# Design review of a minibinder against a DUF4936 family protein

The target was a DUF4936 family protein from Nevskiaceae.

Target sequence: MKVIASPSLYVYYRISEAKAETARGAAARLADLLAAQRIERPRLMRRPEANAQGQQTWMEVYERWDPSWLTTLDRAVTDSGLGALIEGSRHLELFLDLPSSEQGDAT

Starting binder sequence: HREREREREREREILFKKYLLENALVQTFFATQDEEEGKKLVMKGLKAIKANNLKEVKKIMKKLKKILKTKKPDEYEKVKGRYAEVEAVMQ

A model of the two together, with the target as the first chain:
């Protein structure tokens, strides 16, 4: 059976260090809103160091991303309050999995 | 075999085009903000990608570019690089 590769969506943005605790609460609400719509909670990460402006860089990862989730995600970002805490642009990039092993033909 | 290699190359090119198109559409969805026509067109474009109708996706992206340039010029500036990438590959 062939497995169809699904892309992962990487979402990244800046969060003021001063507001990081508040933003963690908003991110938890975002995850809850998504789970209520049967969307897996994203993995949340950050770079180890803040930039010169005192901003952390946060990353949300949605594995096996489905474009049909887009409207629900947009609403959840707003309703969680996270959207209001993001400084600057919210960046999005799609990534495909690299093959983990050789899948040869049956001879 | 050269046939097998050519097929793999063709597959990679198609995936790359779909990736660029989907990436641009996802970013456009958020760039449209409160413009419902734009959001609906993005969702239509995503469905067209899934159906392998790249001509329809190209038409949709032309409409979206016009909407953003007219109604959300500051947001268009943030995503215009994605549109340039798509236009270069889809020529």
């Amino acid at each position: 059976m062939k497995v169809i590769a699904s892309p992962s969506l990487y979402v990244y943005y800046r969060i003021s260090e001063a507001k990081a605790e508040t933003a963690r609460g908003a991110a938890a609400r975002l995850a809850d809103l998504l789970a209520a719509q049967r969307i897996e909670r994203p993995r949340l990460m950050r770079r180890p160091e803040a930039n010169a402006q005192g901003q952390q860089t946060w990353m949300e990862v949605y594995e096996r991303w489905d474009p049909s989730w887009l409207t629900t995600l947009d609403r959840a970002v707003t309703d969680s309050g996270l959207g209001a805490l993001i400084e600057g642009s919210r960046h999005l990039e799609l990534f495909l999995d690299l093959p983990s092993s050789e899948q040869g033909d049956a001879t | 075999h050269r046939e097998r290699e050519r097929e793999r190359e063709r597959e990679r090119e198609i995936l790359f085009k779909k990736y660029l198109l989907e990436n641009a559409l996802v970013q456009t969805f958020f760039a449209t903000q409160d413009e419902e026509e734009g959001k609906k067109l993005v969702m239509k474009g995503l469905k067209a990608i899934k159906a392998n109708n790249l001509k329809e996706v190209k038409k949709i992206m032309k409409k979206l570019k016009k909407i953003l340039k007219t109604k959300k010029p500051d947001e268009y500036e943030k995503v215009k690089g994605r549109y340039a990438e798509v236009e270069a590959v889809m020529q």

All structures and binding changes here came from a computational model's assessment of predicted interfaces, and none was measured.

1. The first design combined F30H in the binder's first helix with V42F in its second. F30 had rested against target residues L70, D74 and L92, while V42 had only grazed L70. Predicted affinity decreased sharply from that of the starting binder, which remained the running best. The variant could not be placed on the target with confidence, so no new contacts could be read. A polar ring at position 30 or crowding at position 42 might have been responsible, but the two were not separated.

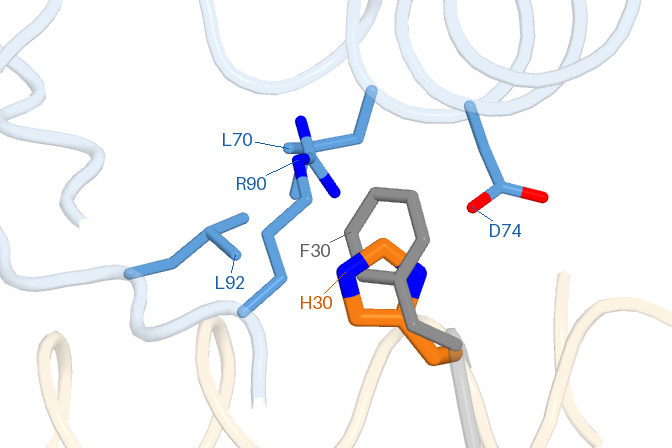
F30H with target residues L70, D74, R90 and L92, showing the old side chain in gray, the new one in orange and the target's residues in blue. Only one of the repeated predictions is pictured each time, with dashes for its possible hydrogen bonds; a bond that most other predictions lack is treated as absent in the text.

2. K39E reversed a charge in the binder's second helix, where the lysine had formed a salt bridge with target D74. The design ranked far lower than the running best. No reliable bound arrangement emerged, but the likely reason was that an attraction to D74 had become a repulsion between two acidic groups.

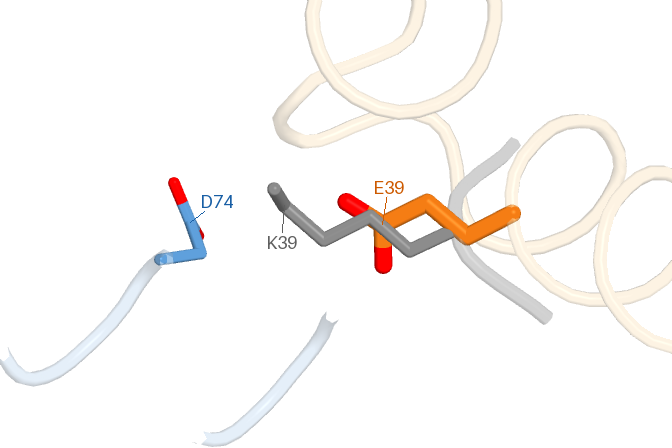
K39E shown with target residue D74.

3. V26F put an aromatic ring in the first helix, in place of a valine that had leaned on target L70. This replacement was computed to be unfavorable and was dropped. With the binder's placement uncertain, the cause could only be inferred: the space that held a compact valine may have been too small for phenylalanine.

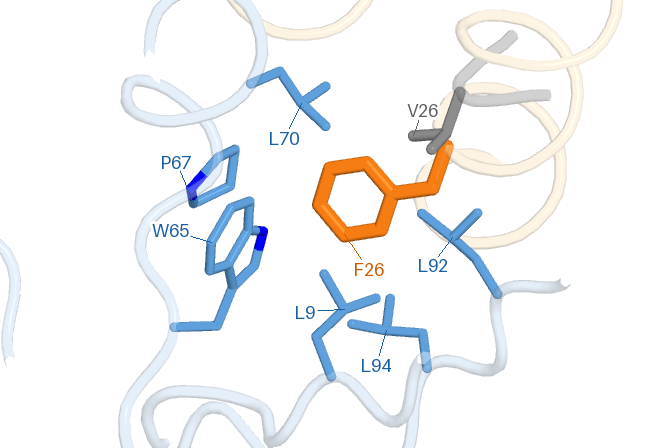
V26F among target residues L9, W65, P67, L70, L92 and L94.

4. R4K and F29L were made together in the first helix. R4 had no lasting contact with the target, whereas F29 had lain across L70, T71 and D74 on a target helix. Predicted binding was much weaker than for the running best, and the complex had no dependable geometry. Loss of the broad ring at position 29 was the more plausible cause, although a contribution from R4K could not be excluded.

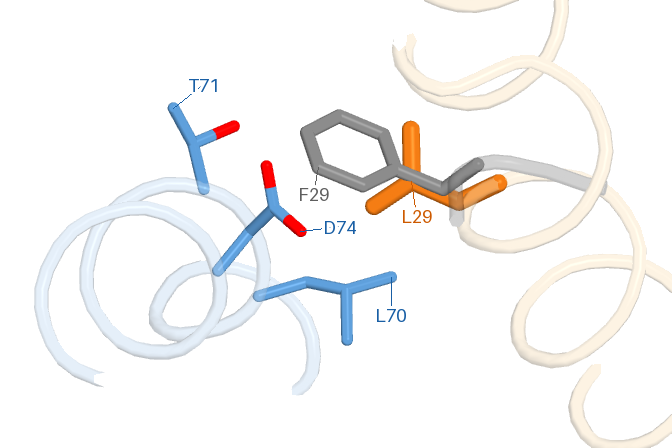
F29L with target residues L70, T71 and D74.

5. The next design paired F29W with V42I, enlarging both the ring that had covered target L70, T71 and D74 and the second-helix valine that had brushed L70. It ranked lower, leaving the starting binder as the running best. Its position on the target was unresolved. Either larger side chain might have fitted poorly near L70, and neither could be blamed alone.

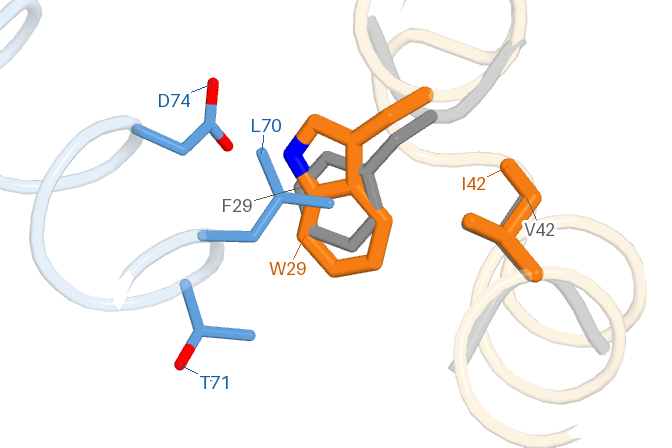
F29W and V42I with target residues L70, T71 and D74.

6. F30L exchanged the first-helix ring that had touched target L70, D74 and L92 for a smaller aliphatic side chain. Predicted affinity increased, and this design became the running best. The new leucine kept only the contact with L92, on a target strand. Since the design improved while this position touched less, the ring may have been an awkward fit beside the target's charged D74.

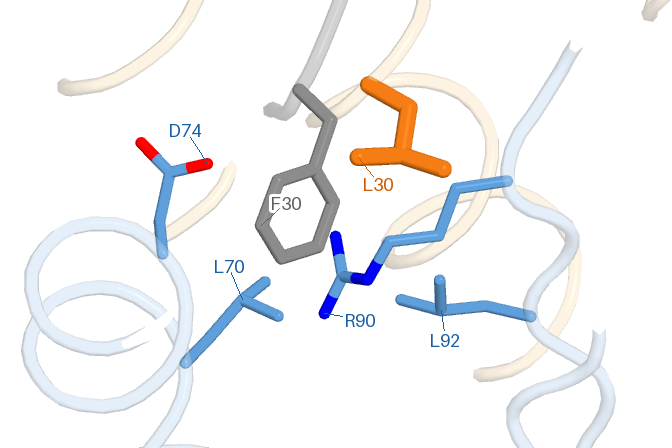
F30L with target residues L70, D74, R90 and L92.

7. With F30L carried forward, Q27M replaced a first-helix glutamine that had made a hydrogen bond to the backbone of target L92. The design ranked lower than the running best. M27 hardly reached L92, and although binder V26 gained a contact there, binder Y19 lost both its packing against target L94 and its hydrogen bond to that residue's backbone. Binder N23 also lost a hydrogen bond to target E93. The glutamine's amide probably helped align the helix along the target strand, a job methionine could not take over.

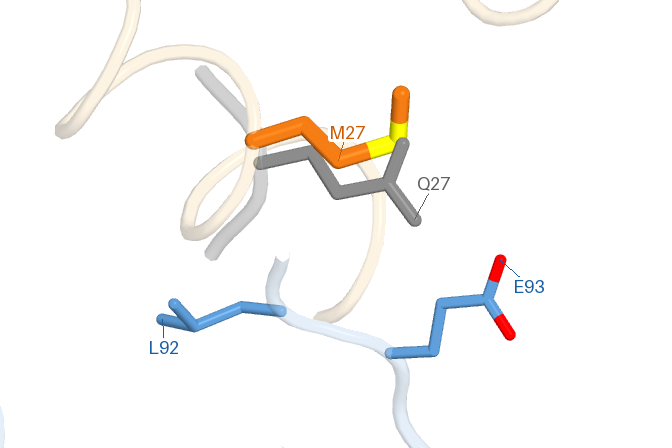
Q27M with target residues L92 and E93.

8. L30E introduced a negative charge where the binder's leucine had sat against target L92. Predicted binding was stronger, making this the new running best. E30 still touched L92 and added a salt bridge to target R90, though it also lay near the like charge of target D74. Binder V26 meanwhile traded a contact with target L94 for one with L92. Glutamate seemed to suit this mixed surface because its methylene groups could cover the leucine while its tip reached the arginine, apparently outweighing any repulsion from D74.

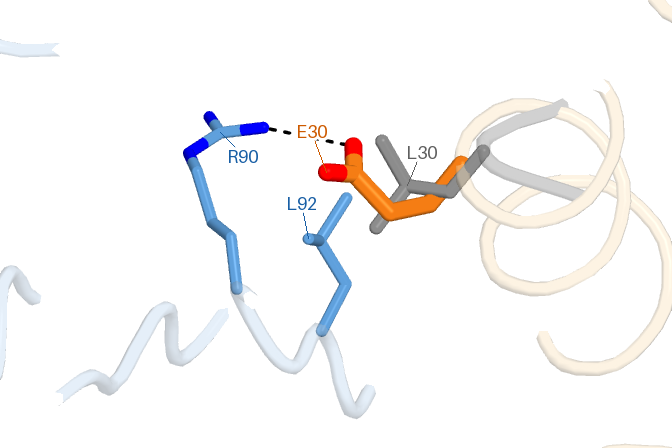
L30E with target residues R90 and L92.

9. On the binder now carrying E30, N23D turned a first-helix amide into an acid of nearly the same shape. N23 had packed against target L94 and hydrogen-bonded to its backbone. The replacement was computed to be strongly unfavorable. D23 retained a backbone hydrogen bond but lost the packing, while binder E22 picked up a contact with target P67. One possible explanation was that so short a side chain held its charge close against the strand, where shedding water would be costly.

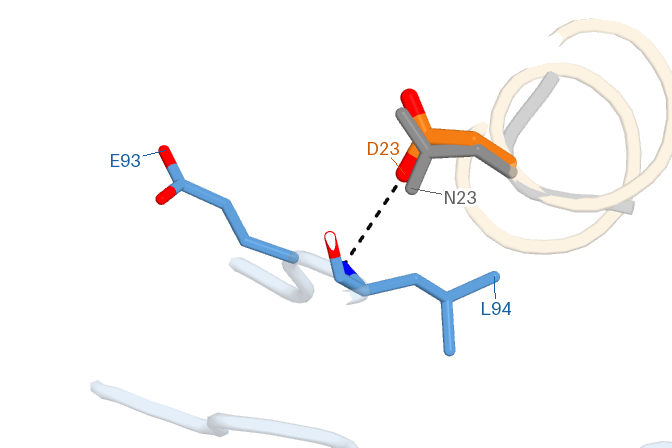
N23D with target residues E93 and L94.

10. Q27M was tried again, this time alongside E30, with the glutamine still hydrogen-bonded to the backbone of target L92 beforehand. Predicted affinity decreased steeply relative to the running best. Methionine again made only glancing contact with L92, but no other contacts changed. That strengthened the inference that the glutamine's own hydrogen bond mattered.

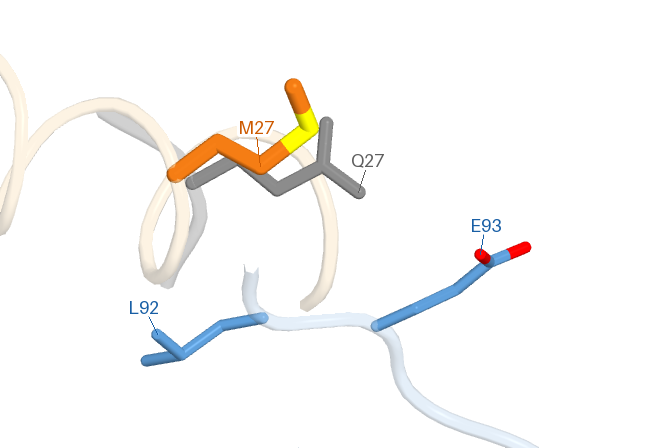
Q27M shown beside L92 and E93 of the target.

11. N23E in the first helix came with E85D in the fourth. N23 had engaged target L94 through packing and a backbone hydrogen bond, and E85 had no persistent partner on the target. The design ranked higher, and both replacements passed into the running best. E23 preserved both interactions with L94 and also lay against target E93, while D85 formed no steady contact. Elsewhere, binder Y19, E22 and V26 gained contacts with target P7, P67 and L70, respectively, as Y19 let go of target L94 and binder L15 left target L96. Glutamate's extra length may have allowed packing that aspartate could not provide, while leaving its charge more exposed to water. The gain could not be assigned to N23E alone, however.

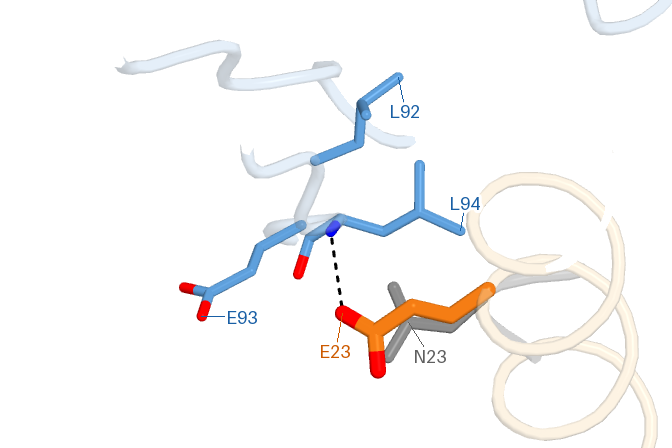
N23E with target residues L92, E93 and L94.

12. E23N and E30W removed two acidic side chains from the first helix. E23 had contacted target E93 and L94, and E30 had touched target R90 and L92, forming a salt bridge with the arginine. Predicted binding was far weaker than for the running best. N23 touched L94 without the backbone hydrogen bond, and W30 spread over target L70, L73, R90 and L92. Binder E75 gained a hydrogen bond to target S89, while binder Y19 lost target P7. The wider coverage probably failed to repay the lost polar interactions, though each replacement's share was unknown.

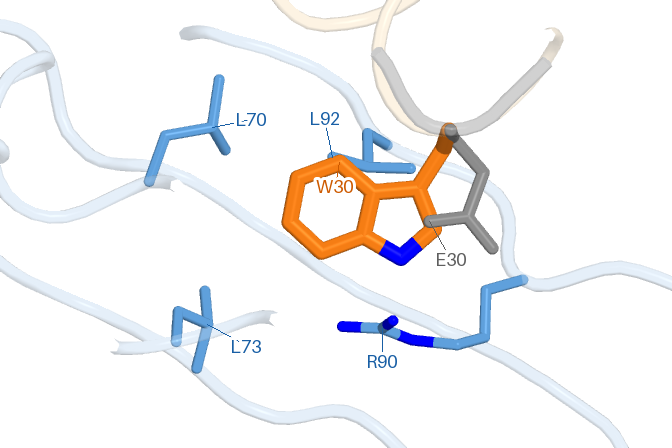
E30W with target residues L70, L73, R90 and L92.

13. R8F in the first helix was combined with M43K in the second. R8 had just skimmed target D105, whereas M43 had nestled against target S68, L70 and T71. This design ranked far below the running best. F8 found no stable contact, K43 scarcely reached T71, and binder V26 came away from L70. Putting a charge where methionine had covered the target helix was the likelier cause, but M43K was not tested by itself.

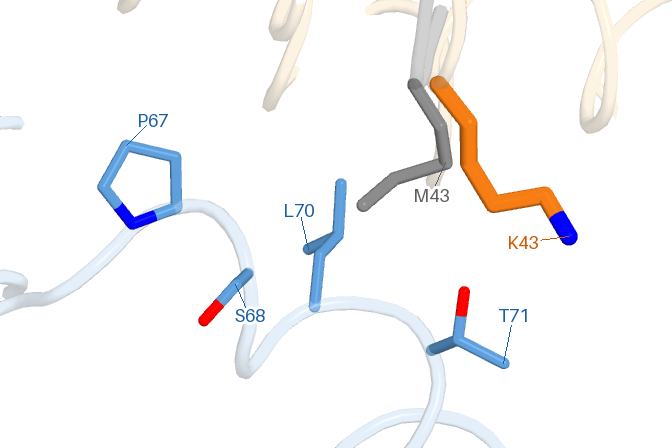
M43K with target residues P67, S68, L70 and T71.

14. L15V and E30P both altered the first helix, where L15 had touched target I4 and E30 had engaged target R90 and L92. The pair was computed to be highly unfavorable, and no trustworthy placement was obtained. Proline could not form the salt bridge and tends to disrupt helices, while valine shortened the side chain facing I4. Either could have contributed.

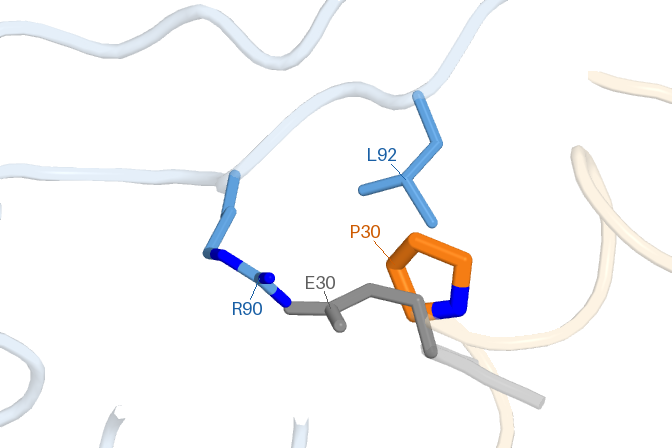
E30P with target residues R90 and L92.

15. E30F restored the starting phenylalanine in place of the glutamate that had paired with target R90 and rested on target L92. Predicted affinity decreased greatly from that of the running best. F30 packed against target V11, R90 and L92, with no salt bridge. Binder E23 and Q27 gained packing against L92, and Q27 added a hydrogen bond to the R90 backbone, but binder L15 and E22 lost target I4 and P67, respectively. This single replacement confirmed the computed preference for glutamate over phenylalanine, most likely owing to the charge pairing with R90.

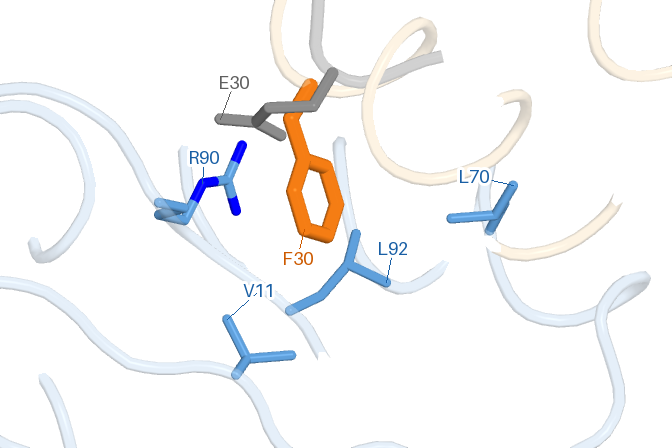
E30F with target residues V11, L70, R90 and L92.

16. L15V was made on its own, shortening the binder leucine that had met I4 in a target loop. Predicted binding was much weaker, and the variant could not be positioned reliably. Valine may have fallen short of I4, or its branching near the backbone may have unsettled the helix, but there were no contacts to decide the matter. Because L15V sufficed for a large loss, the outcome of design 14 could not be pinned on proline.

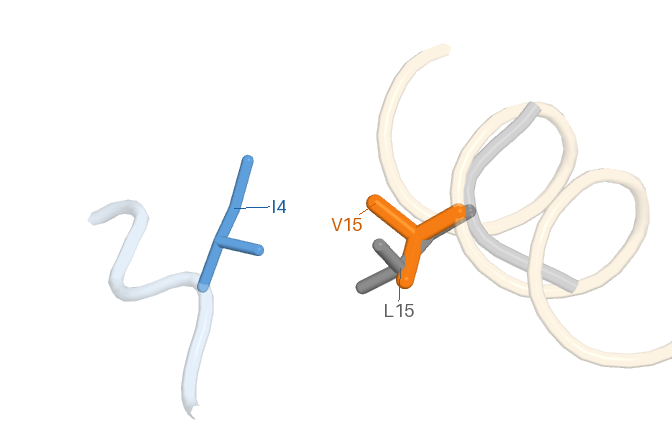
L15V with target residue I4, the variant laid onto the earlier design's pose.

17. Y19L replaced a first-helix tyrosine that had hydrogen-bonded to the backbone of target A5 and lain against target P7 and L96. Predicted affinity was essentially unchanged, and the running best kept its tyrosine. L19 held on to P7 and L96 without the hydrogen bond, suggesting that nonpolar packing was this position's main contribution.

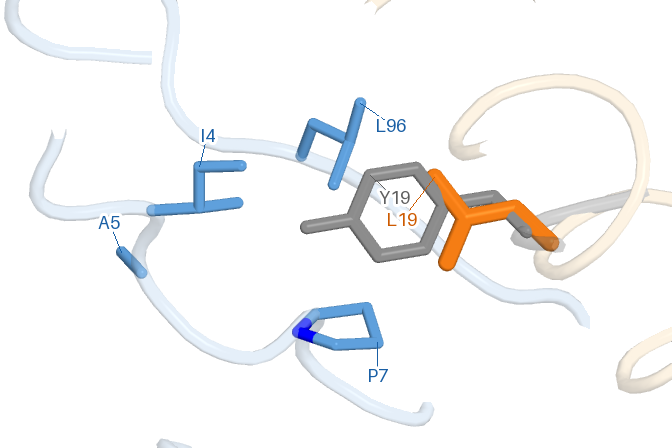
Y19L with target residues I4, A5, P7 and L96.

The best overall was design 11, which ranked far higher than the starting binder and had a confidently predicted interface. It differed from the start by N23E, F30E (reached by way of leucine) and E85D.

Final binder sequence: HREREREREREREILFKKYLLEEALVQTFEATQDEEEGKKLVMKGLKAIKANNLKEVKKIMKKLKKILKTKKPDEYEKVKGRYADVEAVMQ

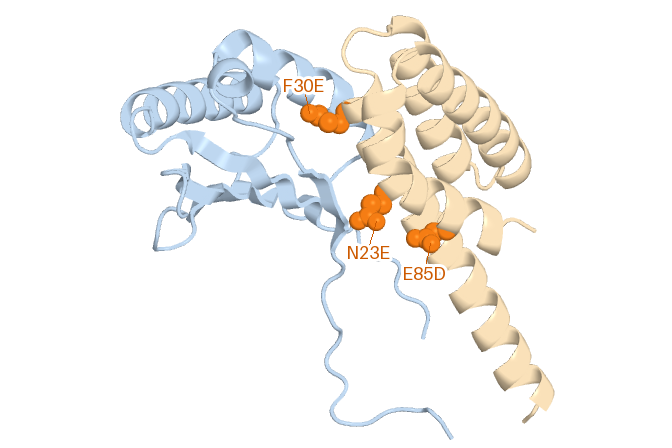
The whole final complex, with the target in pale blue, the binder in pale orange and the side chains that differ from the start as orange spheres.

For this target, the predictions favored a binder whose first helix combined nonpolar packing with well-placed polar groups along target R90 to L94. At binder position 30, leucine was preferred to phenylalanine, and glutamate, which paired with R90, was preferred to both. Position 27 favored glutamine, hydrogen-bonded to the target L92 backbone, over methionine. At position 23, aspartate was strongly disfavored, whereas the longer glutamate was favored, with the caveat that it came together with E85D. Near the target's N-terminus, position 15 favored leucine over valine, and position 19 accepted either tyrosine or leucine.

Against the target helix, the predictions favored keeping a compact valine at binder position 26 and a positive K39 opposite target D74. They also supported keeping binder F29 and M43 over target L70 and T71, though only through paired replacements. Binder E22 and L46 touched target P67, and binder K78 hydrogen-bonded to target S89, but none of these was varied. The clearest things to avoid were reversing the charge at position 39, removing the amide at 27, placing aspartate at 23 or valine at 15, and putting a bulky ring at 26 or 30.